The target is bacterial dihydroneopterin aldolase: MAGDVPRVASKLRRARLMSGALPGWITIRGLRCDGRQGVAAERRAQSSEYLVDISCHSDLSRAVALDDLAAAVDIAAIAATVRREMAARPRALVERMTADVARALFDSFAALDEVRVRVEKPHPDGLGAEAESVEIALTRDNAARGLS

The starting binder is a nanobody, numbered sequentially along its chain: QVQLVESGGGLVQPGGSLRLSCAASGFPSNGFRSYAMGWFRQAPGQGLEAVAAIGGLGINTYYADSVKGRFTISRDNSKNTLYLQMNSLRAEDTAVYYCAAAASWRGILNGELDYWGQGTLVTVSS

All structures and effects on binding described here come from computation, not from measurement.

## Step 1: Trp105 and Glu112

Changing Trp105 to Leu and Glu112 to Val, both in the binder's CDR3, is predicted to impair binding. Trp105 rests against target Ser108 and shares a backbone hydrogen bond with it. The smaller leucine keeps the bond but loses the packing, while position 112 has no lasting contact in either form. The binder also shifts, so that its Asn60 loses a hydrogen bond to target Ser108 and its Ile59 meets target Leu147. A looser hold on Ser108 is a plausible cause, though the two substitutions cannot be separated. The starting design remains the template, on which the next step is made.

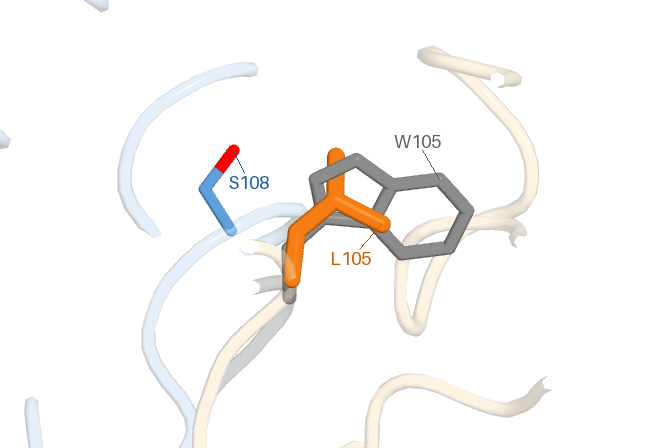
Binder Trp105 to Leu, with the old side chain in gray, the new one in orange and target Ser108 in blue. Each close-up shows one of several predicted models, with close polar atoms joined by dashes; the description keeps to bonds found in a majority of the models.

## Step 2: Gly56

Gly56 to Ala, in CDR2, is predicted to boost binding. The glycine hydrogen-bonds through its backbone to both the backbone and the side chain of target Asp107. Alanine preserves these bonds and adds packing against the same residue, while the binder moves and its Arg33 leaves target Ala144. The new methyl group probably improves the fit, and it may also steady the loop. Ala56 joins the template.

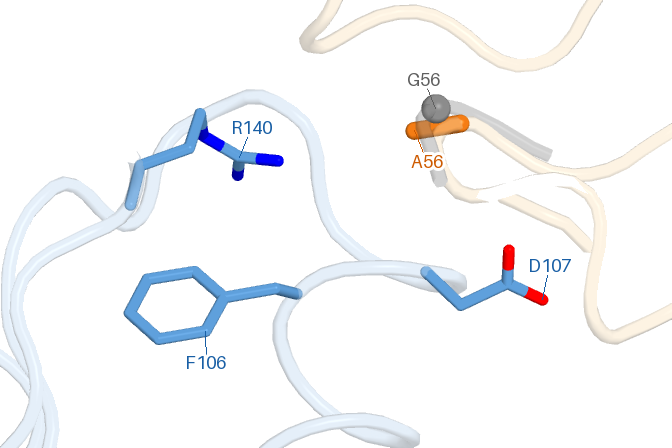
Binder Gly56 to Ala, beside target Phe106, Asp107 and Arg140.

## Step 3: Ile59 and Arg106

The variant with Ile59 to Thr in CDR2 and Arg106 to Met in CDR3 is expected to be a weaker binder. Ile59 lies against target Arg103 and Asp107, whereas the shorter, more polar threonine keeps only the contacts with Asp107. Methionine, being uncharged, gives up the salt bridge from binder Arg106 to target Asp74. Either loss could account for the result, and neither substitution is kept.

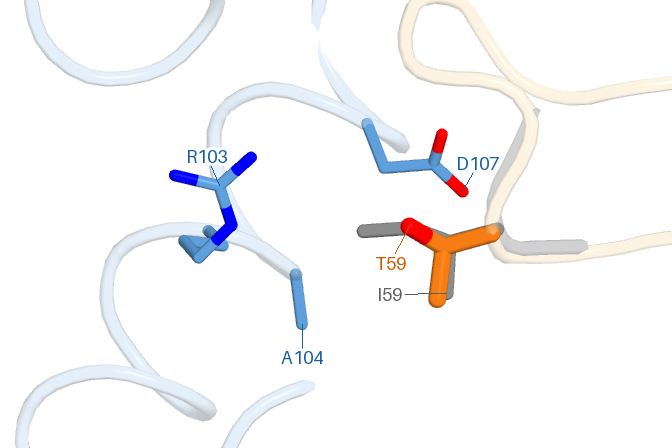
Binder Ile59 to Thr, with target Arg103, Ala104 and Asp107.

## Step 4: Ala36 and Ile59

Ala36 to Pro in CDR1, together with Ile59 to Leu in CDR2, is computed to be favorable. Ala36 has no regular partner, while proline grazes target Asp107, Ser108 and Ala110. Leucine reproduces the contacts of isoleucine with target Arg103 and Asp107. Further packing appears elsewhere, as binder Leu57, Ser104 and Trp116 meet target Leu147, Phe109 and Lys11, respectively. The proline ring may restrain the backbone, or the different branching of leucine may seat CDR2 better, but neither substitution is tested alone. Both enter the template.

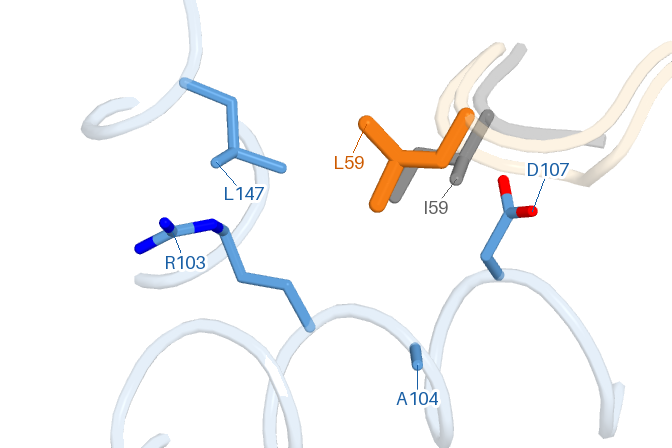
Binder Ile59 to Leu, with target Arg103, Ala104, Asp107 and Leu147.

## Step 5: Ala56 and Leu113

Combining Ala56 to Asp in CDR2 with Leu113 to Gly in CDR3 is predicted to diminish binding sharply. The variant cannot be placed reliably on the target, so only the old contacts offer clues. Ala56 sits directly against target Asp107, where an aspartate would probably bring two negative charges together. Glycine removes the side chain with which Leu113 touches target Pro6. Repulsion is a reasonable but unproven explanation, and the template is unchanged.

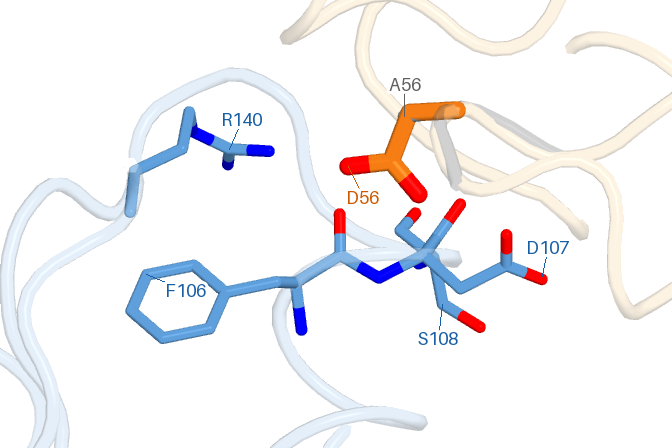
Binder Ala56 to Asp, laid onto the template's pose near target Phe106, Asp107, Ser108 and Arg140.

## Step 6: Pro28 and Ala103

Pro28 to Arg in CDR1 and Ala103 to Arg in CDR3 are together computed to be neutral. Position 28 stays out of contact. At binder position 103, the backbone hydrogen bond with target Ala110 survives, and the long arginine reaches target Arg62, where added packing may be offset by the nearness of like charges. Binder Trp116 also parts from target Lys11. The pair is not adopted.

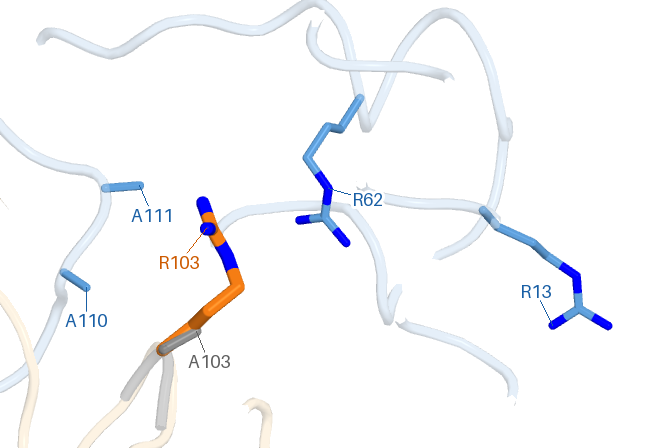
Binder Ala103 to Arg, among target Arg13, Arg62, Ala110 and Ala111.

## Step 7: Tyr35 and Gly55

With Tyr35 to Ser in CDR1 and Gly55 to Arg in CDR2, the nanobody is expected to be a much weaker binder. No dependable model of the complex emerges. In the template, Tyr35 leans on target Ala110, and Gly55 just brushes target Asp107. Arginine might seem a natural partner for that aspartate, but its bulk could displace the loop that already engages it. Loss of the tyrosine ring may also contribute. Both substitutions are set aside.

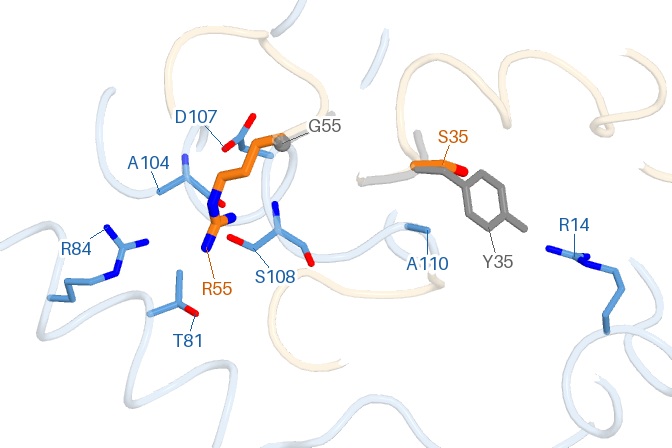
Binder Gly55 to Arg and Tyr35 to Ser, laid onto the template's pose near target residues including Arg84, Asp107, Ser108 and Ala110.

## Step 8: Ser29

Ser29 to Phe, in CDR1, is predicted to leave binding about the same. The serine's hydrogen bond to target Ser19 gives way to packing of the ring against target Ala110 and Ala111. Nearby, binder Asn30 loses its hydrogen bond to the backbone of target Ala110, and binder Ser34 gains one to target Arg140. These exchanges appear to balance, and the template retains serine.

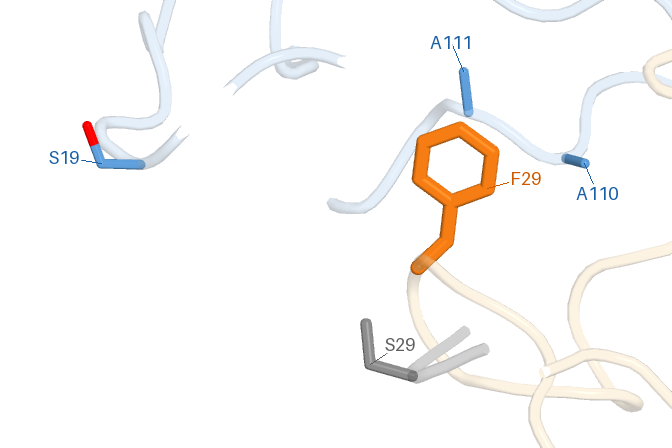
Binder Ser29 to Phe, with target Ser19, Ala110 and Ala111.

## Step 9: Leu113

Little change in binding is predicted for Leu113 to His, in CDR3. Leucine makes a nonpolar contact with target Pro6, whereas the more polar histidine only skims target Met1. The binder repositions, and its Trp116 leaves target Lys11. These contacts near the target's N-terminus therefore seem to contribute little. Leu113 stays.

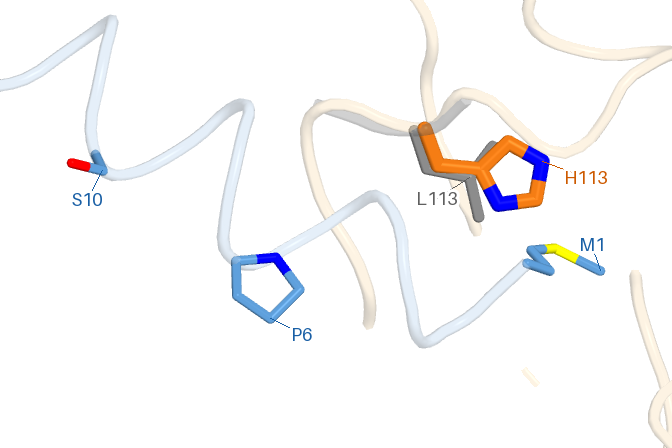
Binder Leu113 to His, near target Met1, Pro6 and Ser10.

## Step 10: Leu57 and Asn60

The CDR2 pair Leu57 to Trp and Asn60 to Arg is computed to be unfavorable. Leu57 nestles among target Arg103, Phe106, Asp107, Ala144 and Leu147. Tryptophan covers much the same patch, trading packing on Asp107 for Ala143. Arginine at position 60 keeps the backbone hydrogen bond to target Asp107, but loses the one made by the asparagine side chain and presses against the like charge of target Arg84. Elsewhere, binder Ser34 bonds to target Arg140, and binder Trp116 leaves target Lys11. The changes at position 60 offer the readier explanation, although the bulk of tryptophan may matter too. The template stands.

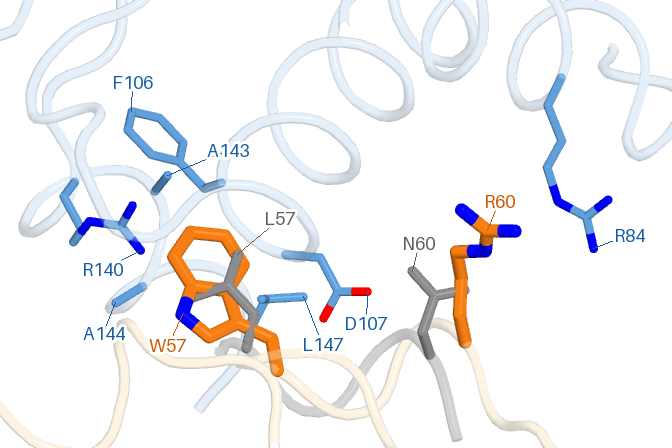
Binder Leu57 to Trp and Asn60 to Arg, with target residues including Arg84, Phe106, Asp107, Ala143 and Leu147.

## Step 11: Leu57

Leu57 to Asp, made alone, is predicted to impair binding severely. The variant has no trustworthy bound arrangement. Leucine occupies a largely nonpolar patch formed by target Phe106, Ala144 and Leu147, while its backbone bonds to target Asp107. Aspartate would likely forfeit that packing and partly bury a negative charge beside another. This position thus appears to need a hydrophobic side chain, and Leu57 is retained.

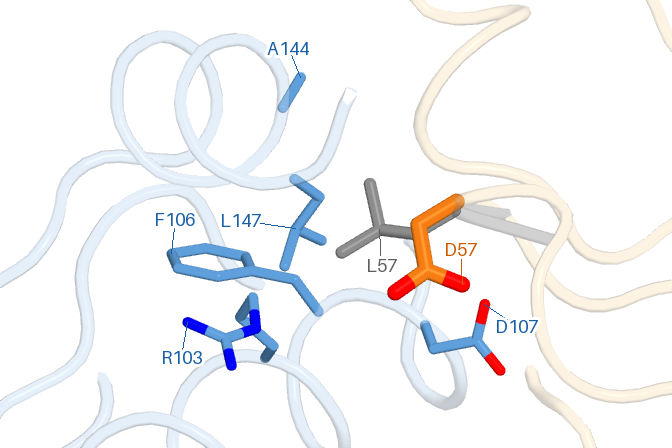
Binder Leu57 to Asp, laid onto the template's pose among target Arg103, Phe106, Asp107, Ala144 and Leu147.

## Step 12: Tyr115

Tyr115 to Ser, in CDR3, is computed to make no appreciable difference. Neither the template's tyrosine nor the serine holds a persistent contact with the target, which probably explains why the ring is dispensable. A hydrogen bond appears between binder Ser34 and target Arg140 without evident benefit. The substitution is not carried forward.

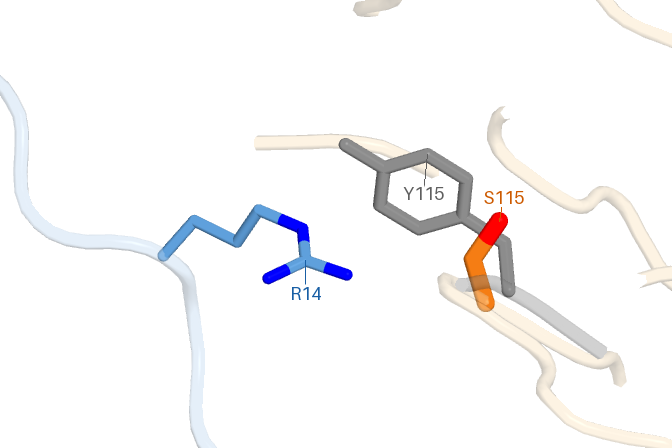
Binder Tyr115 to Ser, with target Arg14.

## Step 13: Tyr115 again

The variant with Tyr115 to Gln is expected to bind about as well as the template. Glutamine is longer than serine but still finds no stable partner. Binder Ser34 again bonds to target Arg140, and binder Trp116 loses target Lys11. The position seems tolerant, and it remains tyrosine.

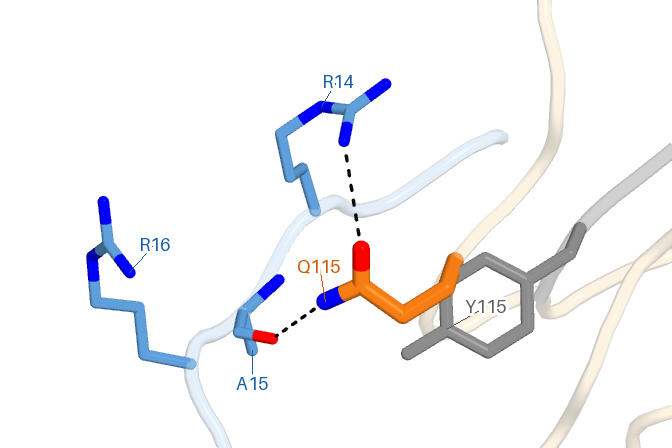
Binder Tyr115 to Gln, with target Arg14, Ala15 and Arg16.

## Step 14: Glu112

Glu112 to Asp, in CDR3, is predicted to have little effect on binding. The glutamate makes no lasting contact, whereas the shorter aspartate forms a salt bridge with target Lys11. That lysine loses its packing with binder Trp116, and binder Asn30 gains a hydrogen bond to the backbone of target Leu112. The new ion pair may only repay the cost of drawing its charges away from water. The template keeps Glu112.

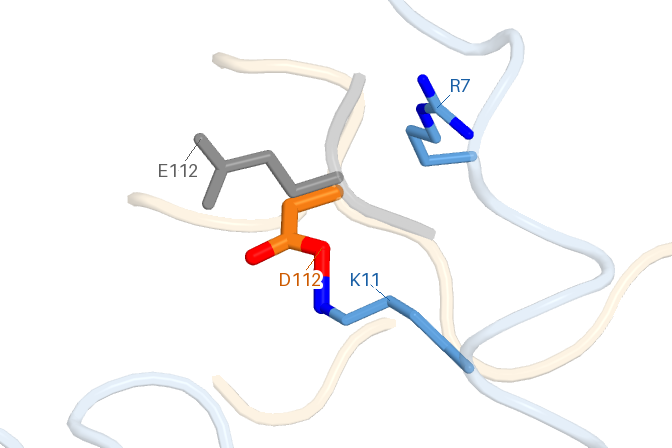
Binder Glu112 to Asp, near target Arg7 and Lys11.

## Step 15: Leu113 again

Changing Leu113 to Val is computed to be roughly neutral. The shorter side chain no longer reaches target Pro6, the binder shifts, and its Trp116 separates from target Lys11. As with histidine, the Pro6 contact seems expendable. This points toward Asp56 as the main liability in step 5, although glycine at 113 could have its own effect on the loop. Valine is not adopted.

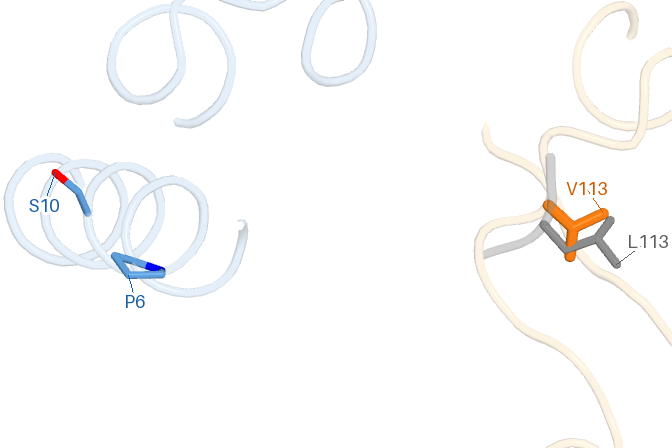
Binder Leu113 to Val, near target Pro6 and Ser10.

## Step 16: Asn30

After Asn30 to Gly, in CDR1, predicted binding is essentially unchanged. Glycine loses the asparagine's hydrogen bond to the backbone of target Ala110. Binder Ser34 gains its bond to target Arg140, and binder Trp116 moves off target Lys11. As in step 8, the Asn30 bond appears minor or easily compensated. The template stays as it is.

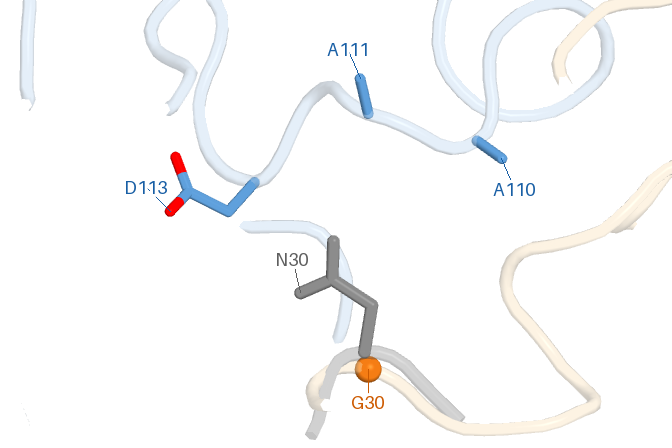
Binder Asn30 to Gly, with target Ala110, Ala111 and Asp113.

## Step 17: Ser34 and Gly55

Ser34 to Tyr in CDR1, paired with Gly55 to Arg in CDR2, is predicted to diminish binding greatly. The variant's placement is too uncertain to assign contacts. In the template, Ser34 fits against target Ala110 and Arg140, and Gly55 lightly touches target Asp107, so a large side chain could crowd either site. Arg55 is shared with step 7 and is the natural suspect, but it is never tested alone. Neither substitution is kept.

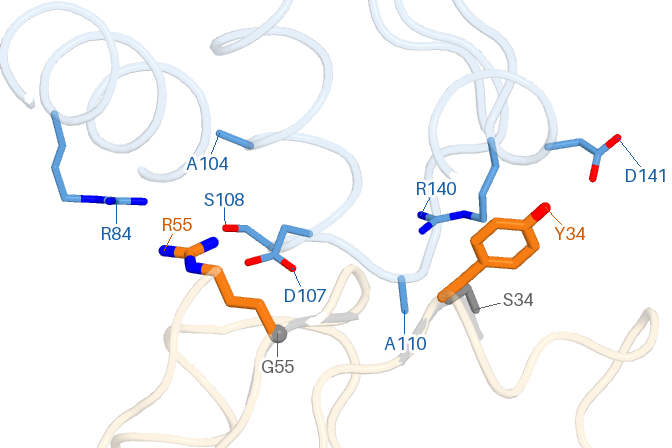
Binder Ser34 to Tyr and Gly55 to Arg, laid onto the template's pose near target residues including Arg84, Asp107, Ala110 and Arg140.

## What the target favors

The best design carries Ala36 to Pro, Gly56 to Ala and Ile59 to Leu. Its interface is modelled with confidence, and it is expected to be a much stronger binder than the starting nanobody.

Its sequence is: QVQLVESGGGLVQPGGSLRLSCAASGFPSNGFRSYPMGWFRQAPGQGLEAVAAIGALGLNTYYADSVKGRFTISRDNSKNTLYLQMNSLRAEDTAVYYCAAAASWRGILNGELDYWGQGTLVTVSS

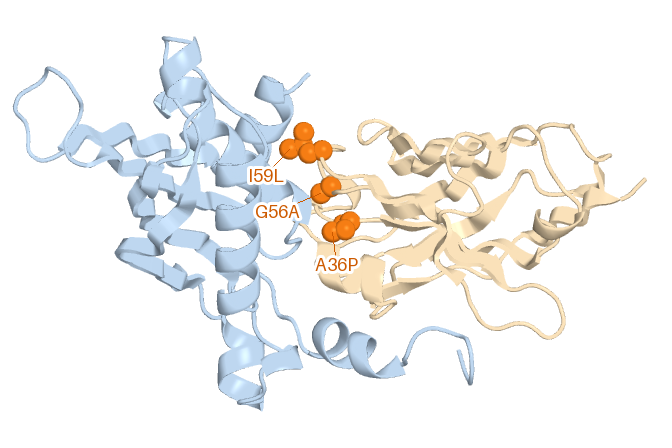
The whole final complex, with the target in pale blue, the binder in pale orange and the side chains that differ from the start as orange spheres.

The predictions favor a binder whose CDR2 closes around target Asp107, with backbone hydrogen bonds from positions 56 through 60. Within that loop, alanine is preferred to glycine at 56, and a hydrophobic leucine at 57 suits the patch of target Phe106, Ala144 and Leu147. The better designs also have an aliphatic side chain at 59 long enough to reach target Arg103, a hydrogen-bonding asparagine at 60 and glycine at 55.

Around this center, binder Ser34 and Tyr35 rest on target Ala110, binder Arg33 pairs with target Asp141, and binder Ala103 and Trp105 bond to the backbone of target Ala110 and Ser108. Pro36 is favored in combination with Leu59. Binder positions 29, 30, 112, 113 and 115 tolerate the single substitutions tried, but new contacts there bring no predicted gain.

The clearest thing to avoid is a negative charge at binder position 57, and probably at 56. Paired substitutions also argue, less directly, against bulk at 55 or 34, a positive charge at 60 beside target Arg84, smaller side chains at 35, 59 and 105, and loss of the binder's charge at 106. The predictions reward close, uncharged packing that leaves the hydrogen bonds to target Asp107 intact.